The target, a bacterial PIN domain-containing protein: MSYLVDTNILLRLVQKSSPMHVDTQRAIFLLKQQGELLYIIPQNIIEFWAVCTRPINSNGLGISISEAVKTSEQLKKIFILQLDTPGIFGEWESLIVQYQVMGKKVHDTRLVAAMATHKITHLLTFNVDDFQRFSEIIVVDPRTLTS

The starting nanobody (VHH): EVQLQASGGGLVQAGGSLRLSCAASGRTSGIPAMAWFRQAPGKEREFVTAIVRRLGVTSYTDSVKGRFTISRDNAKNTVYLEMNSLKPEDTAVYYCATLIGTARGPFGSPESYNYWGQGTQVTVSS

Backbone model:
Amino acid sequence: MSYLVDTNILLRLVQKSSPMHVDTQRAIFLLKQQGELLYIIPQNIIEFWAVCTRPINSNGLGISISEAVKTSEQLKKIFILQLDTPGIFGEWESLIVQYQVMGKKVHDTRLVAAMATHKITHLLTFNVDDFQRFSEIIVVDPRTLTS
Amino acid sequence: EVQLQASGGGLVQAGGSLRLSCAASGRTSGIPAMAWFRQAPGKEREFVTAIVRRLGVTSYTDSVKGRFTISRDNAKNTVYLEMNSLKPEDTAVYYCATLIGTARGPFGSPESYNYWGQGTQVTVSS
Repeated sequence: MSYLVDTNILLRLVQKSSPMHVDTQRAIFLLKQQGELLYIIPQNIIEFWAVCTRPINSNGLGISISEAVKTSEQLKKIFILQLDTPGIFGEWESLIVQYQVMGKKVHDTRLVAAMATHKITHLLTFNVDDFQRFSEIIVVDPRTLTS
Repeated sequence: EVQLQASGGGLVQAGGSLRLSCAASGRTSGIPAMAWFRQAPGKEREFVTAIVRRLGVTSYTDSVKGRFTISRDNAKNTVYLEMNSLKPEDTAVYYCATLIGTARGPFGSPESYNYWGQGTQVTVSS
């Protein structure tokens, strides 16, 4: 089985001061120890970059471009980057109709479309409620992974 | 609530075959995965195989690879386990399990599944 690592996991991994940092490290360590493959997709890196370079007073990390490059390269060494393929858009169109997705939730649905196309089965995320409706995937909260 | 009913167990000679089925009923929408576990007398329940229902992705424990095949009929909310080349060490109660909501623990771990069937006995004579 395989895991897609959501953007909020990447953020908590690099934010050592976050209260969720320890849960994030433990979850990643446990999954790697079990031999699980941990993936990211371009959407994750793009969203991570946006938050990292956004000012702190606008709910970002306020880091420089050079630091964002360095950090993104480190994430690609930890996780396997699965690039977009032509089938993802068609899968996304099917999913938004099937689940009647509206508004900004269409972006979460695109992440599910990428998972379905790549046959990635599990999503590691703190935003579990946002993904519960999608029966194509198994949603995993890092806080519930134990020993 | 989801109810799981496993069936198809029985007594078979070594080298023989059996087909198990696990039917889900009740609130079955949103079931992403169904799995088979087995428990031999005096042993812990162990992972056998699972399928991610919509994606069709399968996983097998090493001791059954090439002998067992999991399949699904999504219209009937049913999974099947074709067991071939059975060995005495395959003797166990076979349980089907499913997950609704968030998974706890690794995929091959019993705590990842929150609904369980009653089980069906498989006995392989030498």

The site centered on the target's Ile138-Val139 strand, flanked by Met1, Thr121, His122 and the loop carrying Ser135 and Glu136. The binder's CDR1 touched Ile138, CDR2 covered Met1, Thr121 and Glu136, and CDR3 ran along the strand and reached Gln34. Numbering is sequential along each chain, not by an antibody scheme. All structures and binding outcomes here were computed, not measured.

## Step 1: position 54

Changing the binder's Arg54 to Lys in CDR2 was expected to enhance affinity. Lysine kept the salt bridge with the target's Glu136 and the hydrogen bond to Ser135, while adding a bond to Tyr99 and packing against Ser135. Its smaller charged tip may have fitted this loop better. This became the working design.

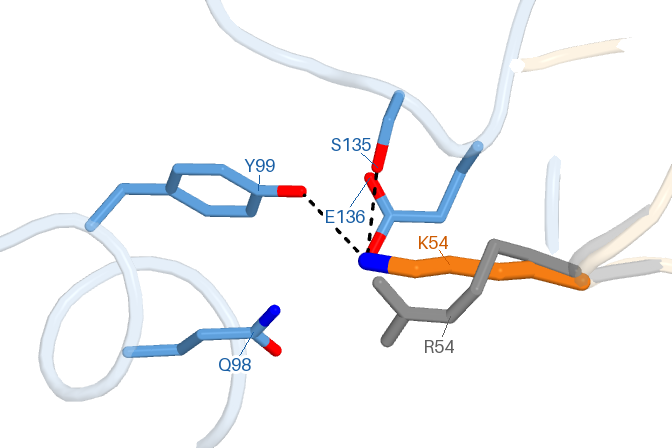
Arg54 to Lys beside the target's Tyr99, Ser135 and Glu136, with the old side chain gray, the new one orange and target residues blue. Only one of the repeated predictions is pictured each time, with dashes for its possible hydrogen bonds; the text goes by what most predictions agree on, which may be fewer bonds.

## Step 2: positions 50, 57, 101 and 104

Together, Ala50 to Val, Val57 to Pro, Gly101 to Ser and Arg104 to Tyr were predicted to destabilize the complex severely, leaving no reliable pose. Only Val57 had made substantial contact, with the target's Met1, Lys119 and Thr121. Proline might have distorted CDR2, but that change was not tested alone.

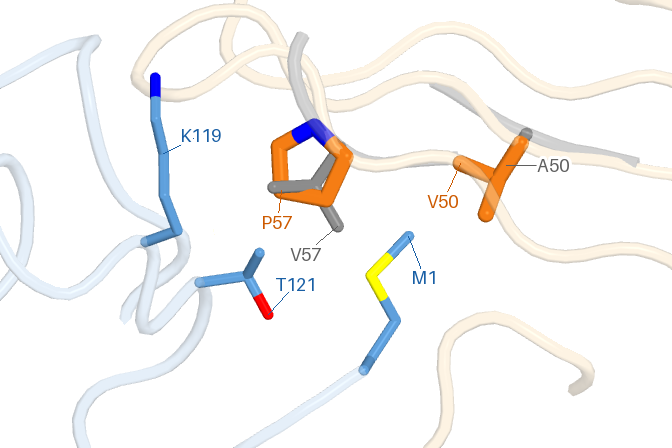
Val57 to Pro and Ala50 to Val, overlaid on the earlier pose near the target's Met1, Lys119 and Thr121.

## Step 3: positions 52, 99, 101 and 102

With Val52 to Ile, Leu99 to Ile, Gly101 to Leu and Thr102 to Ala, expected affinity fell sharply. Both isoleucines touched the target's Ile138, and Leu101 only grazed Gln132. Ala102 lay against Val139, giving up threonine's packing on Val128 and Val140 and its hydrogen bond to Gln132. That loss may have contributed, as may reduced flexibility without Gly101.

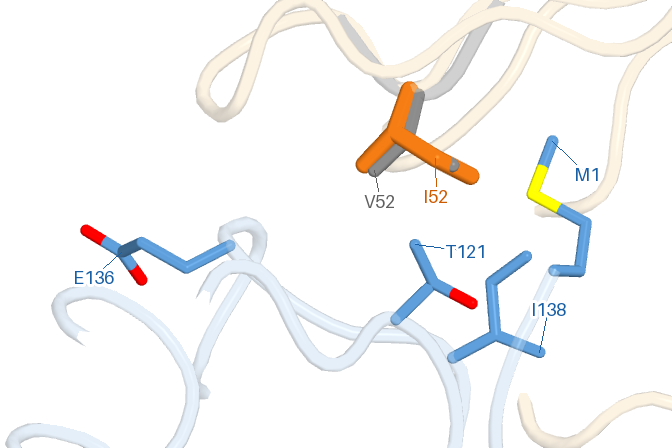
Val52 to Ile near the target's Met1, Thr121 and Ile138.

## Step 4: position 55

Leu55 to Gly was predicted to destabilize the complex greatly, and no dependable pose emerged. Leucine had rested on the target's Ala116, Thr121 and Glu136, with its backbone bonded to Lys119. Glycine removes the side chain and loosens the backbone, so CDR2 probably lost an anchor.

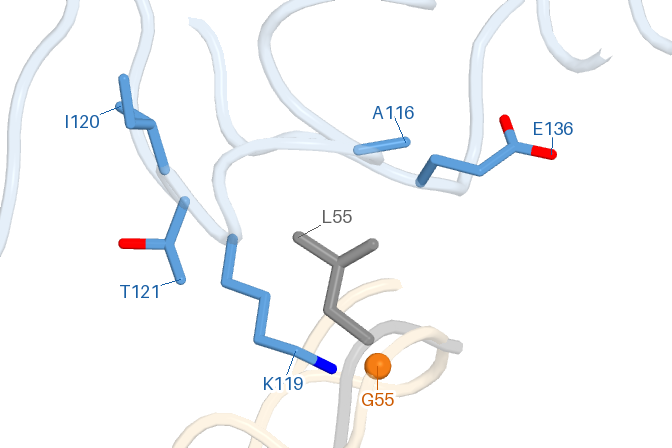
Leu55 to Gly among the target's Ala116, Lys119, Thr121 and Glu136.

## Step 5: positions 52, 54, 102 and 104

Combining Val52 to Thr, Lys54 to Glu, Thr102 to Ser and Arg104 to Gln was expected to reduce affinity drastically. The binder could not be placed with confidence. Charge reversal at 54 was a plausible culprit, since it would turn the salt bridge with the target's Glu136 into repulsion, though the other changes could have contributed.

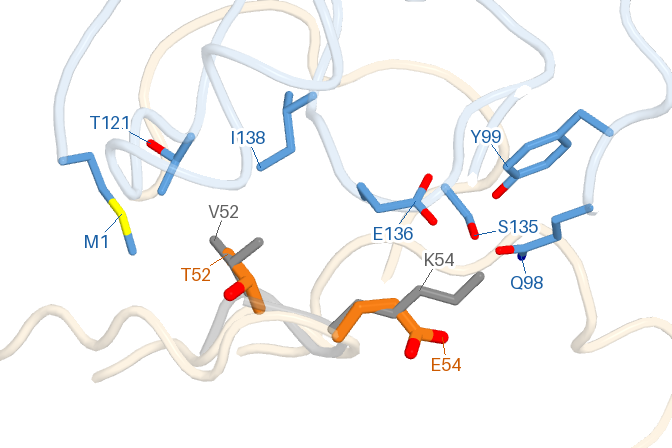
Lys54 to Glu and Val52 to Thr, overlaid on the earlier pose near the target's Met1, Thr121 and Glu136.

## Step 6: position 32

A large drop in predicted affinity followed Pro32 to Asp in CDR1, again without a trustworthy pose. Proline had packed against the target's Ile138. A carboxylate may have been unwelcome so close to that hydrophobic side chain, Glu136 and the loop's backbone carbonyls.

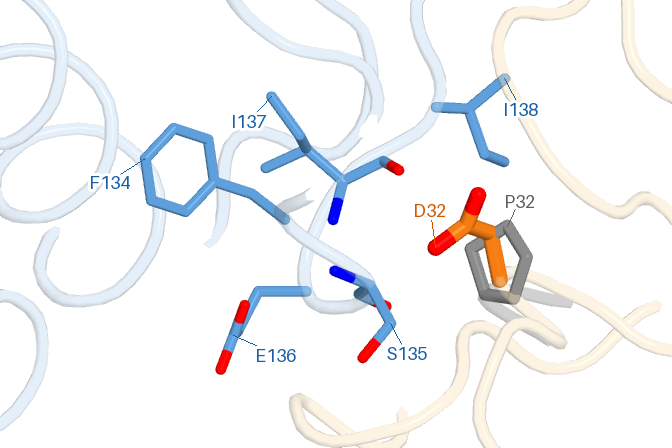
Pro32 to Asp, overlaid on the earlier pose beside the target's Ser135, Glu136 and Ile138.

## Step 7: position 106

Pro106 to Phe in CDR3 was predicted to stabilize the complex. Proline had reached only the target's Gln34, whereas the ring also covered Leu30, Leu31 and Leu145. Burying this leucine patch likely explained the gain. The backbone hydrogen bond to the target's Thr144 also passed from the binder's Ala103 to Gly105. Phe106 joined the working design.

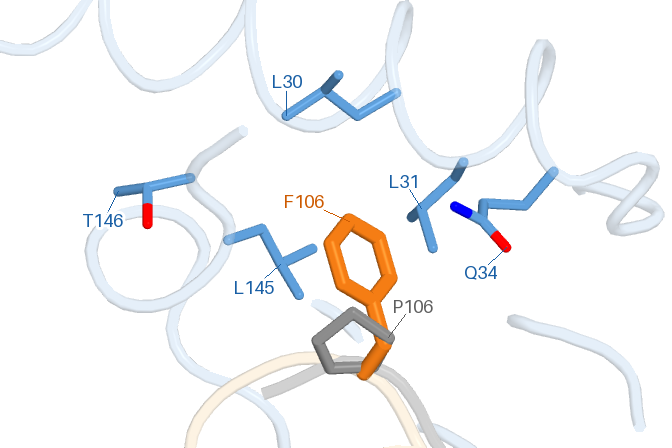
Pro106 to Phe with the target's Leu30, Leu31, Gln34 and Leu145.

## Step 8: position 104

Arg104 to Lys left expected affinity essentially unchanged. Both side chains are positive, and both merely brushed the target's Thr144. The working design kept arginine.

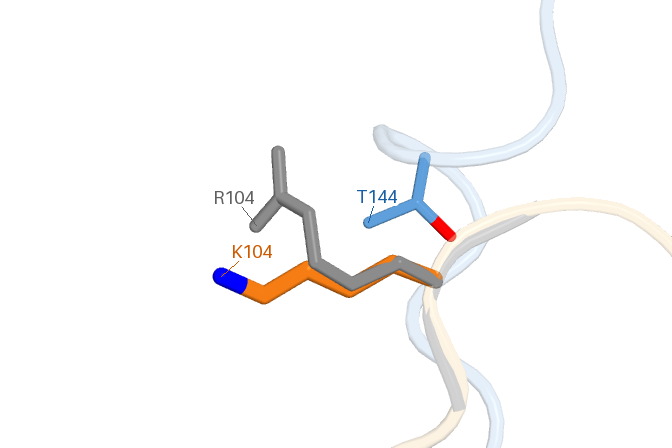
Arg104 to Lys near the target's Thr144.

## Step 9: position 105

Gly105 to Leu was expected to reduce affinity. Leucine packed against the target's Ala27, Leu30, Leu31, Val140 and Leu145, and its backbone bonded to Tyr3 instead of Thr144. The added contacts did not explain the decline; perhaps the loop needed a shape that glycine adopts more easily.

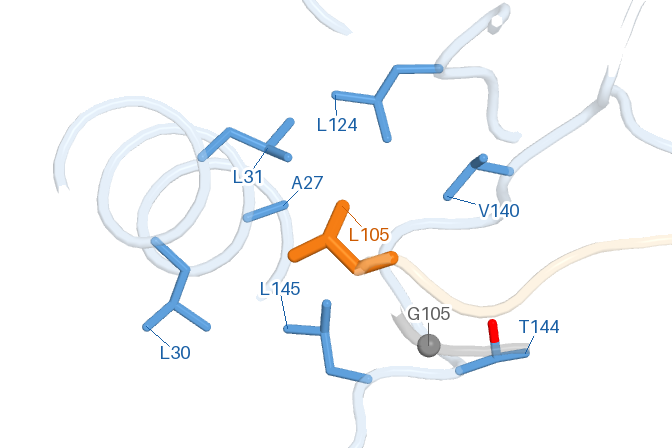
Gly105 to Leu among the target's Leu30, Leu31, Val140, Thr144 and Leu145.

## Step 10: positions 32, 59, 101 and 107

Pro32 to Leu, Ser59 to Ala, Gly101 to Ser and Phe107 to Met were jointly predicted to destabilize the complex badly. The binder shifted, and none of the new residues held a stable contact. Phe107 had sat against the target's Met1, His122 and Ile138, so replacing its ring with a flexible chain was one possible cause.

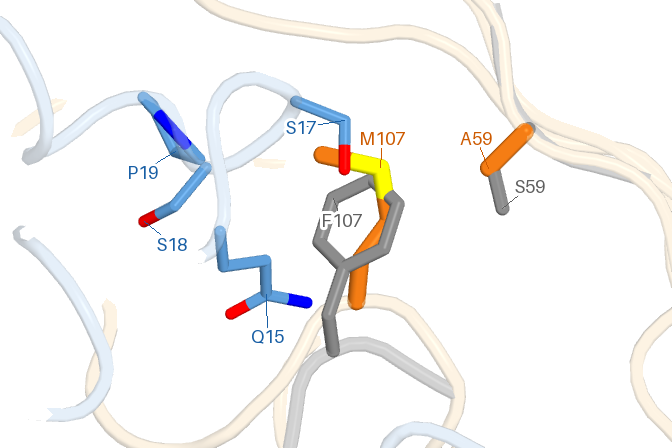
Phe107 to Met and Ser59 to Ala, with the old binder overlaid on the new pose near the target's Gln15, Ser17 and Pro19.

## Step 11: position 32

Predicted affinity held about level with Pro32 to Asn. Asparagine traded packing on the target's Ile138 for hydrogen bonds to the backbone of Ser135 and Ile137, while the binder's Thr102 lost touch with Val140. Since this neutral amide was tolerated, aspartate's problem in step 6 was probably its charge and inability to donate those bonds. Proline stayed.

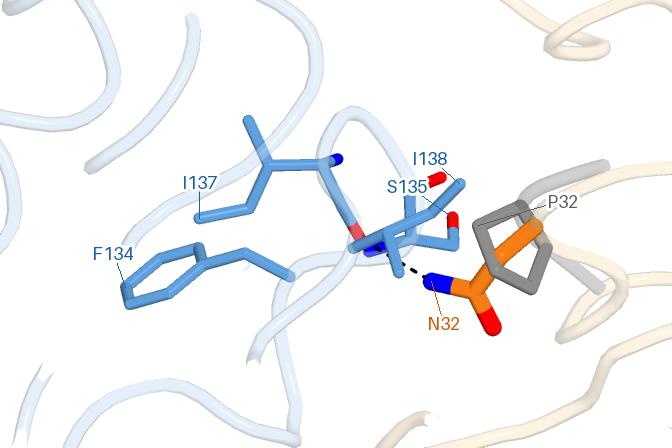
Pro32 to Asn beside the target's Ser135, Ile137 and Ile138.

## Step 12: positions 32, 53, 103 and 104

As a set, Pro32 to Lys, Arg53 to Trp, Ala103 to Leu and Arg104 to Lys were expected to enhance affinity. Lys32 bonded to the target's backbone at Phe134 and Ile137 while still packing on Ile138. Leu103 kept the backbone pairing with Val139 and added hydrophobic contact with Ile138 and Val140. Lys104 settled against Thr144, and Trp53, like the arginine, made no lasting contact.

Some interactions went, including Lys54's bond to the target's Tyr99 and Leu55's to Lys119. Lys32 and Leu103 looked the likeliest contributors, but neither was isolated. All four changes entered the working design.

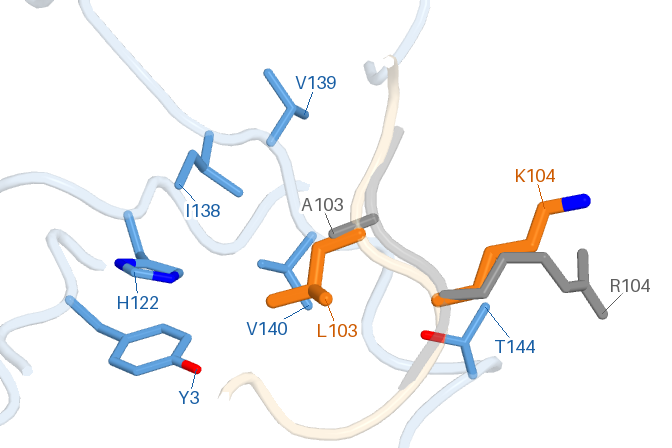
Ala103 to Leu and Arg104 to Lys along the target's Ile138, Val139, Val140 and Thr144.

## Step 13: position 102

Thr102 to Asn made little difference to the predicted stability of the complex. Threonine's packing on the target's Val128 and hydrogen bond to Gln132 gave way to glancing contacts, suggesting that neither was essential by this point. Threonine was retained.

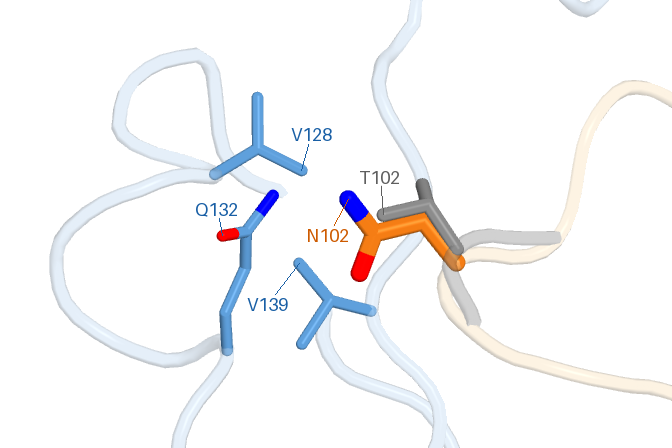
Thr102 to Asn near the target's Val128, Gln132 and Val139.

## Step 14: positions 58, 59, 106 and 107

Thr58 to Arg, Ser59 to Gly, Phe106 to Tyr and Phe107 to Val were expected to reduce affinity steeply. Arg58 and Gly59 scarcely reached the target's Met1, where Ser59 had packed. Tyr106 gained Ser147 but lost Leu30, and Val107 lost Ile138 and only skimmed Met1 and His122. Thinner hydrophobic packing probably contributed.

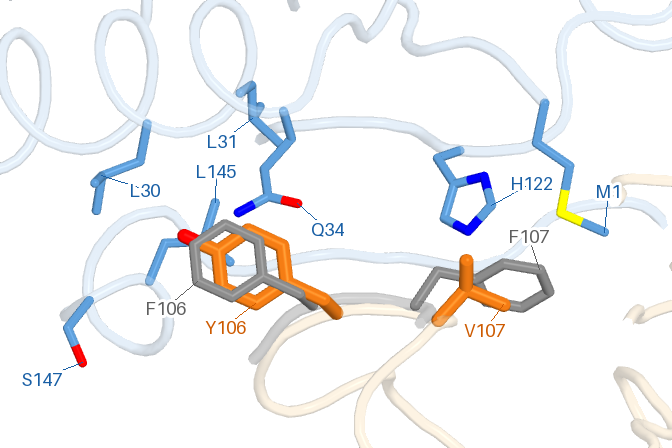
Phe106 to Tyr and Phe107 to Val with the target's Met1, Leu30, Leu31, His122 and Leu145.

## Step 15: positions 55, 57, 58 and 59

The complex was predicted to be strongly destabilized by Leu55 to Asp, Val57 to Ile, Thr58 to Val and Ser59 to Gly, with no credible pose. Aspartate would put a negative charge where leucine had touched the target's Ala116 and Glu136. That fitted the lesson of step 4, although the neighboring changes may have shared the blame.

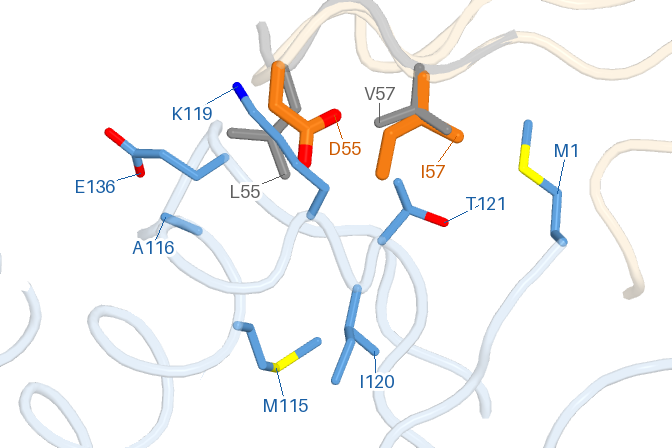
Val57 to Ile and Leu55 to Asp, overlaid on the earlier pose near the target's Met1, Ala116, Thr121 and Glu136.

## Step 16: positions 30, 54, 103 and 104

Gly30 to Ser, Lys54 to Arg, Leu103 to Ala and Lys104 to Arg together lowered expected affinity. Ala103 still paired with the target's Val139 backbone but no longer covered Ile138 and Val140, and Arg104 drew back from Thr144. Arg54 kept lysine's contacts, and position 30 stayed off the interface. The result was consistent with Leu103 and Lys54 helping, without separating them.

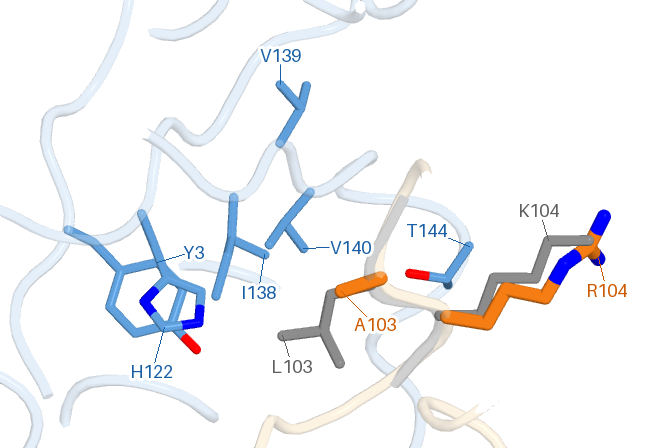
Leu103 to Ala and Lys104 to Arg beside the target's Ile138, Val139, Val140 and Thr144.

## Step 17: positions 32, 57, 106 and 107

Lys32 to Asn, Val57 to Asp, Phe106 to Trp and Phe107 to Leu were predicted to destabilize the complex heavily. The binder moved, and all four positions lost consistent contact with the target. Asn32 had been tolerated earlier, so the new charge at 57 or the replaced phenylalanines seemed likelier causes.

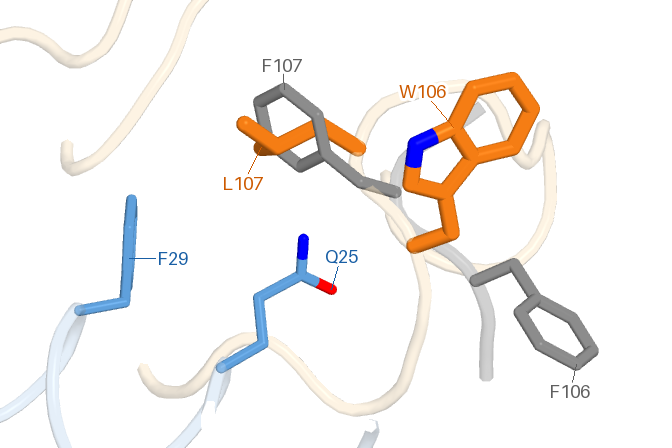
Phe106 to Trp and Phe107 to Leu, with the old binder overlaid on the new pose near the target's Gln25 and Phe29.

## The resulting design

The best design overall came from step 12: EVQLQASGGGLVQAGGSLRLSCAASGRTSGIKAMAWFRQAPGKEREFVTAIVWKLGVTSYTDSVKGRFTISRDNAKNTVYLEMNSLKPEDTAVYYCATLIGTLKGFFGSPESYNYWGQGTQVTVSS

It carried Lys32, Trp53, Lys54, Leu103, Lys104 and Phe106. Its interface was modelled with confidence, and its predicted affinity was far above that of the starting nanobody.

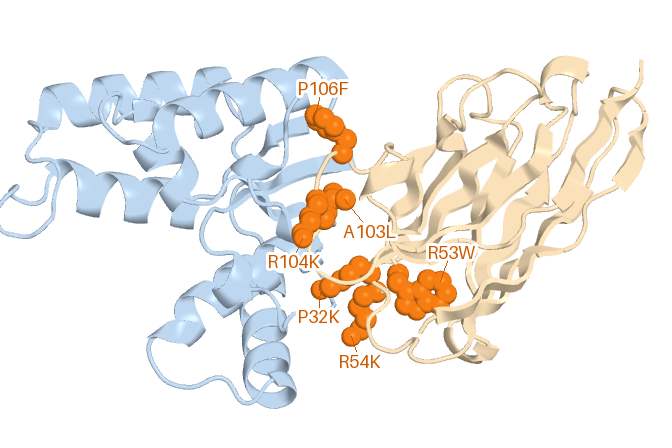
The whole final complex, with the target pale blue, the binder pale orange and side chains that differ from the start as orange spheres.

## What this target wants

The predictions favored hydrophobic coverage from CDR3: Phe106 on the target's Leu30, Leu31 and Leu145, Phe107 on Met1, His122 and Ile138, and Leu103 on Ile138 and Val140 with its backbone paired to Val139. Glycine was preferred to leucine at 105. In CDR2, they favored Leu55 against the target's Ala116, with Val52 and Val57 over Met1 and Thr121. Support for Lys54, Leu55, Gly105 and Phe106 came from single changes; the rest depended on contacts and grouped changes.

Around the target's Glu136 loop, the predictions favored positive residues that donate hydrogen bonds: lysine at binder position 54 and probably at 32, where proline and asparagine also served. Positions 102 and 104 tolerated conservative swaps. The predictions argued against stripping the side chain from 55, placing aspartate at 32 and, less certainly, introducing acids at 54, 55 or 57 or shrinking Phe107.